Side-chain replacements in a minibinder against PhnB

The target is the bacterial putative glyoxalase superfamily protein PhnB, or possibly one domain of it: MAPHSASKRAFVYLPVDTPAEAKRIFYALAEDGEVQMPIQETVLSYRFGMLTDRYGKAWMVNCMKMPDA

The starting design is a 94-residue minibinder: MLIVREVEIRRVRITDEYGSGEAVVTTDEGDYDVEVRIERSRPYELIVRVRDERGRERVRRYNLRGLPLNSPEMLRQEIKIISAIALAAMFIAQ

Co-folded model of the target and the binder:
Amino acid sequence: MAPHSASKRAFVYLPVDTPAEAKRIFYALAEDGEVQMPIQETVLSYRFGMLTDRYGKAWMVNCMKMPDA
Amino acid sequence: MLIVREVEIRRVRITDEYGSGEAVVTTDEGDYDVEVRIERSRPYELIVRVRDERGRERVRRYNLRGLPLNSPEMLRQEIKIISAIALAAMFIAQ
């Protein structure tokens, strides 16, 4: 096992209120950038994705399934 | 604003009844220990426990309708995502 194989990239957490907005924001930020995880449904999220924008800034875009109770 | 610097998976286990994992999440506000358990049968419960460096612990339970955990790699990826997201949800709205 390689000791330092994990990425050290810092991801800024970006909560978004709706799945449609999360998709739009994700694709806008990813333009000319790199996608680490395509925006998709996950266990806790209607939409979650990870990307690095064209300026090298890393984002995790998240639309939470269980809003604040 | 929360900045997640690293999610280090310590352990991942999958059985016919549940999937589980342990991770350490490194953030700009400190390190957090995260434990995740995903039940694979009714009621399809997800249990997330997060502990900060001071020993403060928060537990959240979610009732999910099935989950396509088809491989250890998919479970590992889900544990990473859950660890980061649950931490953010538990500490953003204080």

The site is largely hydrophobic, made up of target strand residues, including F11, Y13, M37, F48, M60, N62 and M64, and a loop carrying T42, V43 and L44. The binder's first strand pairs with the target backbone at F11 and Y13, and its helix lies across the neighbouring side chains. All structures here, and all judgments of whether binding rises, falls or holds, come from computation rather than measurement. Every replacement is made in the binder, and each variant is compared with the parent sequence, meaning the best design up to that point.

Does the I85→H variant lose or gain affinity relative to the parent sequence? It is predicted to lose affinity. I85, on the binder's helix, sits among target L44, F48, N62 and M64, whereas the histidine variant cannot be placed on the target with confidence. A rigid, polar ring is probably a poor match for this mostly nonpolar pocket.

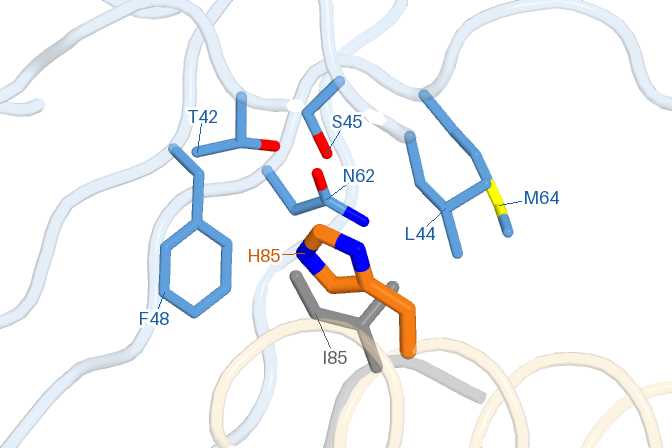
I85→H beside target L44, F48, N62 and M64, with the old side chain gray, the new one orange and the target's residues blue. In every panel, a dashed line is a polar contact in that particular model; only those that persist from model to model count as bonds in the text.

How would A89→H change the interaction with the target? It is not expected to change its strength. A89, one helical turn further along, only grazes target M64. Histidine rests against that methionine, and contacts appear between binder R5 and target A10 and between binder E78 and target T42. There seems to be room for a ring here but little reward, so alanine stays.

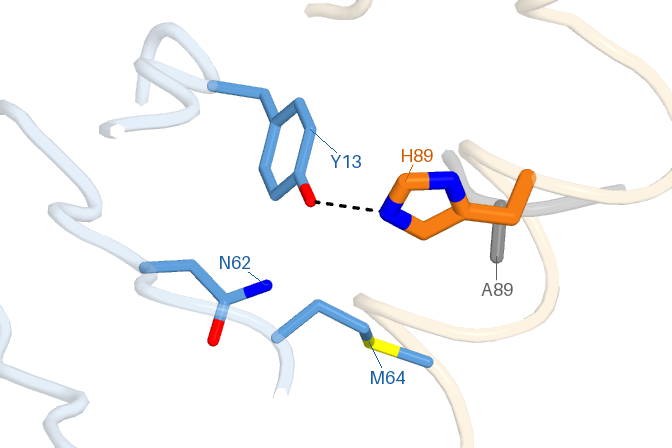
A89→H near target Y13, N62 and M64.

If we make L67→I, do we lose affinity? No, predicted affinity is kept. Both side chains reach from a binder loop to target V43, while binder Y62 trades target M66 for M64. The contact apparently accepts either branching pattern, and the parent sequence is unchanged.

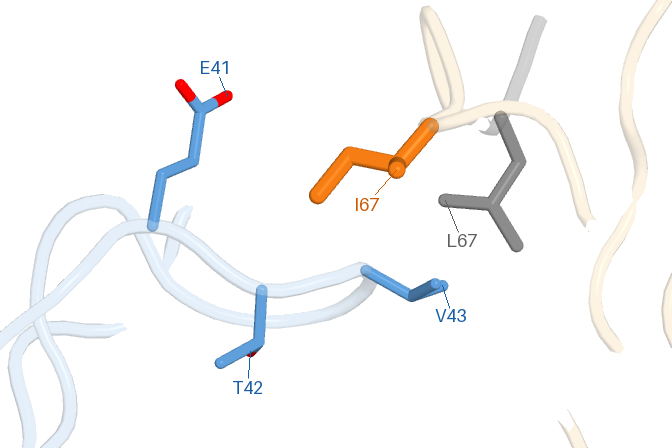
L67→I next to target E41, T42 and V43.

Would you keep the I85→V variant or drop it? Keep it, since modelled binding improves. Valine is one carbon shorter than isoleucine yet still meets target L44, F48, N62 and M64, and binder A89 now makes contact with target M64. The pocket may be slightly tight for isoleucine, so that a smaller hydrophobic residue lets the helix settle. This variant becomes the parent sequence.

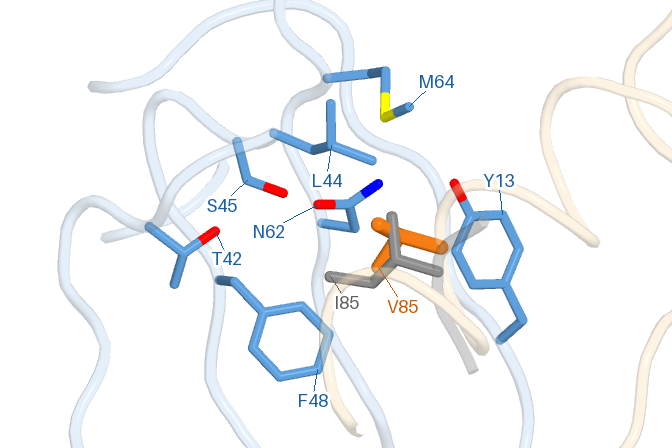
I85→V among target L44, F48, N62 and M64.

Does L46→W reduce binding to the target? Yes, the prediction is a large reduction. L46, in the binder's fourth strand, leans on target L44, but with tryptophan no reliable complex emerges. The broad indole ring may crowd the target loop or disturb the binder's own core.

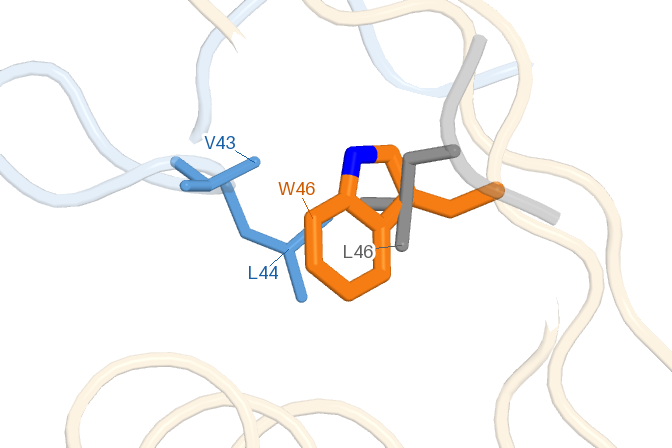
L46→W facing target V43 and L44.

Would the E78→M variant bind more weakly than the parent sequence, or more strongly? Much more weakly, according to the prediction. E78, on the binder's helix, touches target V43, and in the starting design it also forms a hydrogen bond to that residue's backbone. With methionine, the binding arrangement becomes uncertain. Methionine has similar reach but no carboxylate, which suggests that the polar tip matters here.

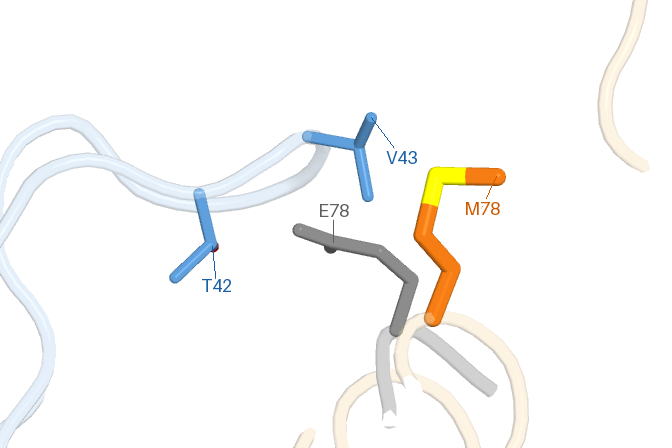
E78→M beside target T42 and V43.

Is affinity lost or gained with A86→L? Computed affinity is lost. Helix residue A86 just brushes target L44 and M64. Leucine makes fuller contact with L44, and binder Q77 and E78 pick up target M37 and T42. However, binder V85 loses target L44, binder V7 loses target M1, and the backbone hydrogen bond from binder L2 to target Y13 disappears. The added bulk seems to shift the binder, costing more than it brings.

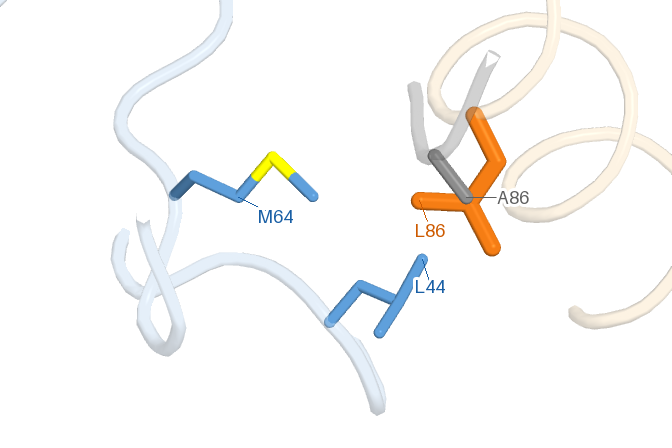
A86→L near target L44 and M64.

What would R60→K do to the interaction? It would likely leave predicted binding as it is. Arginine, in the binder's fifth strand, lies against target P67. Lysine instead forms a salt bridge with target D68, while binder V7 loses touch with target M1. Charge pairs at the edge of an interface often add little because water competes for them, which may apply here. R60 is retained.

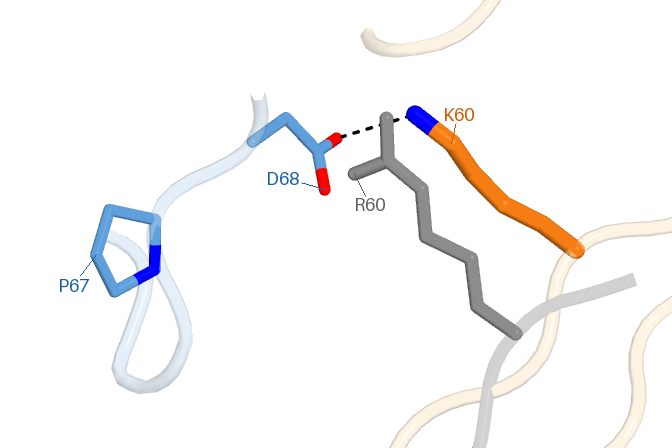
R60→K alongside target P67 and D68.

Do we give up affinity by making V85→F? Yes, predicted affinity falls steeply. Valine fits against target L44, F48, N62 and M64, while phenylalanine leaves the complex without a dependable structure. Hydrophobicity alone is evidently not enough. With both rings faring poorly and valine beating isoleucine, limited space is the simplest explanation.

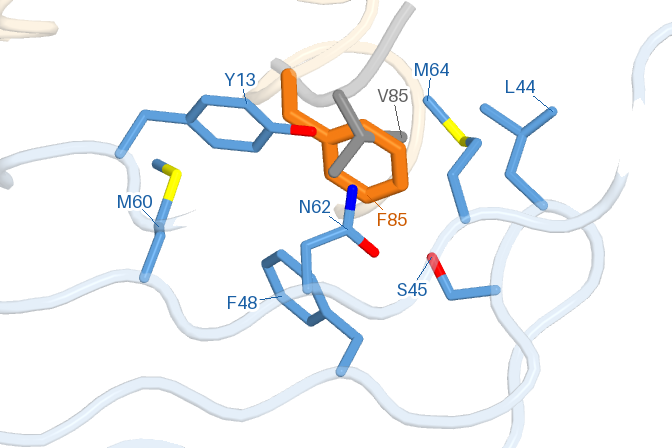
V85→F amid target L44, F48, M60, N62 and M64.

Should V4→L be kept or dropped? Drop it, as computed binding suffers. V4, in the binder's first strand, shares a backbone hydrogen bond with target F11 and touches target M1 and M60. Leucine keeps the bond and M60 but loses M1. Binder V7 also loses target M1 and binder A89 loses target M64, although binder I92 gains target P15. Valine branches close to the backbone, a shape that favors strands, and may support the pairing better than the longer leucine.

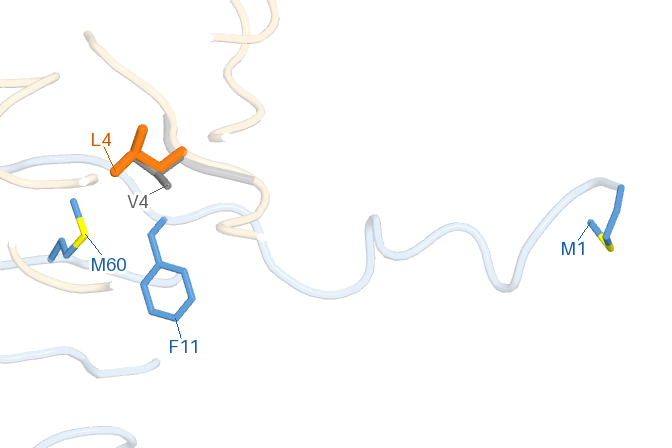
V4→L with target M1, F11 and M60.

Is binding reduced by I81→M? Yes, it is predicted to drop sharply. I81 projects from the binder's helix between target M37, T42 and F48, and the methionine variant finds no convincing position on the target. Both residues are hydrophobic and similar in volume, so shape is the likely issue: a flexible, unbranched chain may not fill the space as isoleucine does.

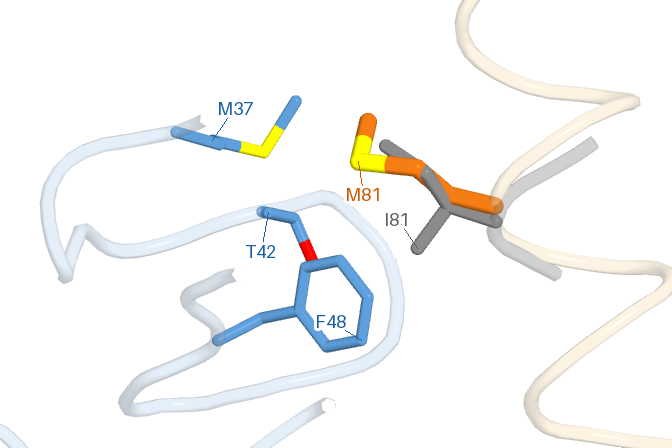
I81→M between target M37, T42 and F48.

Would A84→V bind more weakly or more strongly than the parent sequence? Much more strongly, by prediction. Alanine at this helix position reaches only target M60. Valine keeps that contact and extends to target Y13, and binder R5 now meets target A10. The added methyl groups probably fill a gap beside the tyrosine ring, burying more nonpolar surface. V84 joins V85 in the parent sequence.

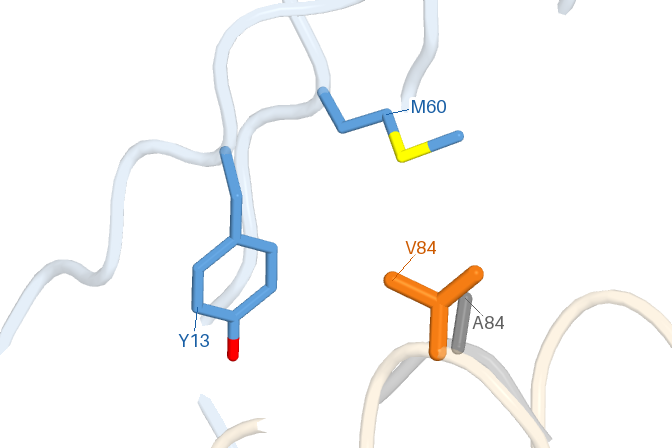
A84→V against target Y13 and M60.

Does the V84→F variant gain affinity or lose it? It is expected to lose a great deal. Where valine nestles against target Y13 and M60, phenylalanine gives no trustworthy model of the complex. The gap appears to be larger than alanine but too small for an aromatic ring.

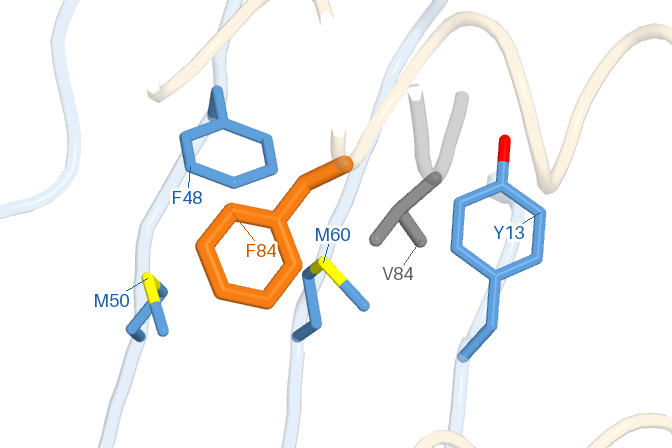
V84→F among target Y13, F48, M50 and M60.

How would the interaction respond to E6→D? Modelled binding would stay about the same. This position is in the binder's first strand, but neither glutamate nor aspartate keeps a lasting contact with the target. Shortening the side chain while preserving its charge presumably disturbs little, and E6 remains.

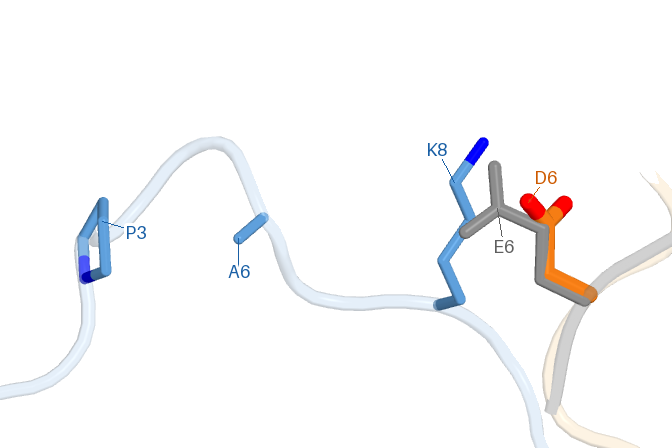
E6→D in the vicinity of target P3, A6 and K8.

If we make E78→A, does affinity fall? Yes, computed affinity falls a long way. In this parent sequence, glutamate lies against target T42 and V43 and hydrogen-bonds to the V43 backbone. Alanine holds none of these contacts, and binder A89 loses target M64. A new salt bridge from binder R60 to target D68 does not compensate. Since methionine also fares badly, the carboxylate's hold on the target loop is probably what both replacements lack.

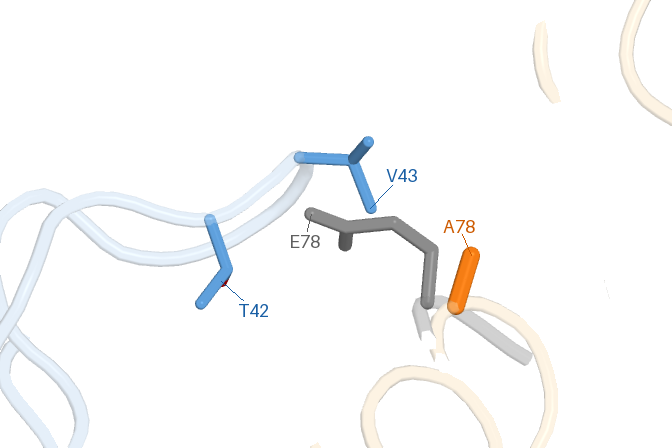
E78→A next to target T42 and V43.

Would you keep or drop V24→T? Either would do, because predicted binding does not shift. Position 24, in the binder's second strand, has no persistent target contact with either residue. Threonine has nearly the shape of valine and also suits strands, which may be why its hydroxyl is tolerated. The parent sequence keeps valine.

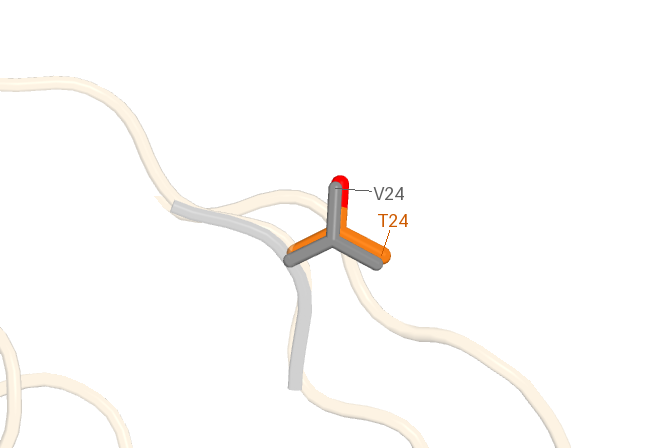
V24→T, with no target residue close enough to be drawn.

Does V4→M weaken binding? Yes, the predicted loss is large. Like valine, methionine keeps the backbone hydrogen bond to target F11 and the contact with target M60. Binder R5 loses target A10, while binder E6 gains a salt bridge to target K8. These contacts do not explain so large a drop, though the leucine and methionine results both fit a preference for a short, branched residue in this strand.

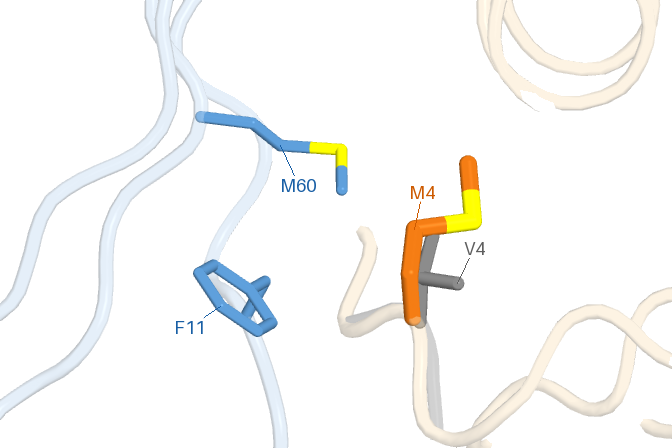
V4→M close to target F11 and M60.

Would the M1→E variant be a weaker or a stronger binder than the parent sequence? Probably neither, as the two are predicted to be roughly equal. The binder's first residue touches target V12 whether it is methionine or glutamate, and binder E6 gains a salt bridge to target K8. A chain end is probably exposed enough to accommodate a charge. Methionine stays.

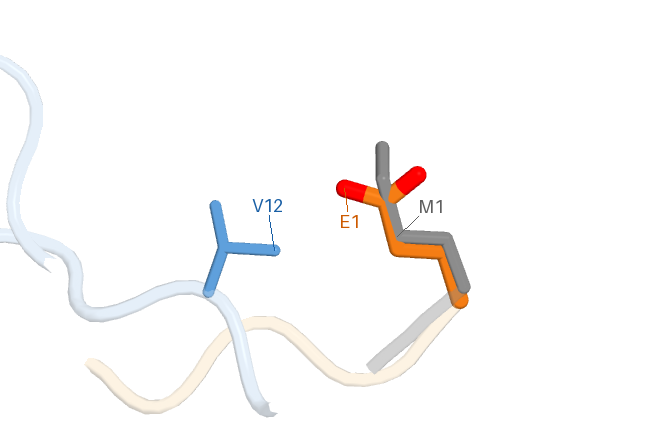
M1→E beside target V12.

The best design overall carries A84→V + I85→V and is predicted to bind far better than the starting design, with a confidently modelled interface: MLIVREVEIRRVRITDEYGSGEAVVTTDEGDYDVEVRIERSRPYELIVRVRDERGRERVRRYNLRGLPLNSPEMLRQEIKIISVVALAAMFIAQ

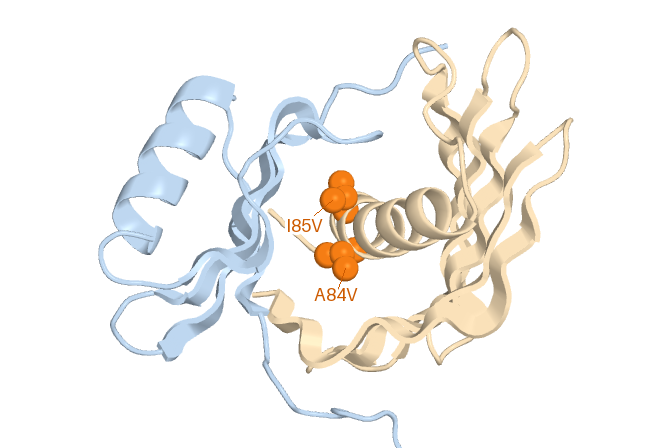
The whole final complex, with the target pale blue, the binder pale orange and the side chains that differ from the start as orange spheres.

What does this target want from a binder? The predictions favor a helix with closely fitted, branched hydrophobic side chains: I81 against target M37, T42 and F48, V84 against target Y13 and M60, and V85 against target L44, F48, N62 and M64. The best residue tried is larger than the original at position 84 and smaller at 85. They also favor glutamate at binder position 78, where it can bond to the backbone of target V43, and leucine at 46, beside target L44. The binder's first strand pairs through L2 and V4 with target Y13 and F11, and valine is the preferred residue tried at position 4.

The predictions argue against rings at binder positions 84 and 85, tryptophan at 46, leucine at 4 or 86, methionine at 4 or 81, and removing the carboxylate at 78. Binder positions 1, 6, 24, 60, 67 and 89 tolerate the replacements tried without a computed gain. Across these variants, predicted affinity benefits from matching side-chain size and shape to the central hydrophobic patch, while extra salt bridges at the margins bring no evident advantage.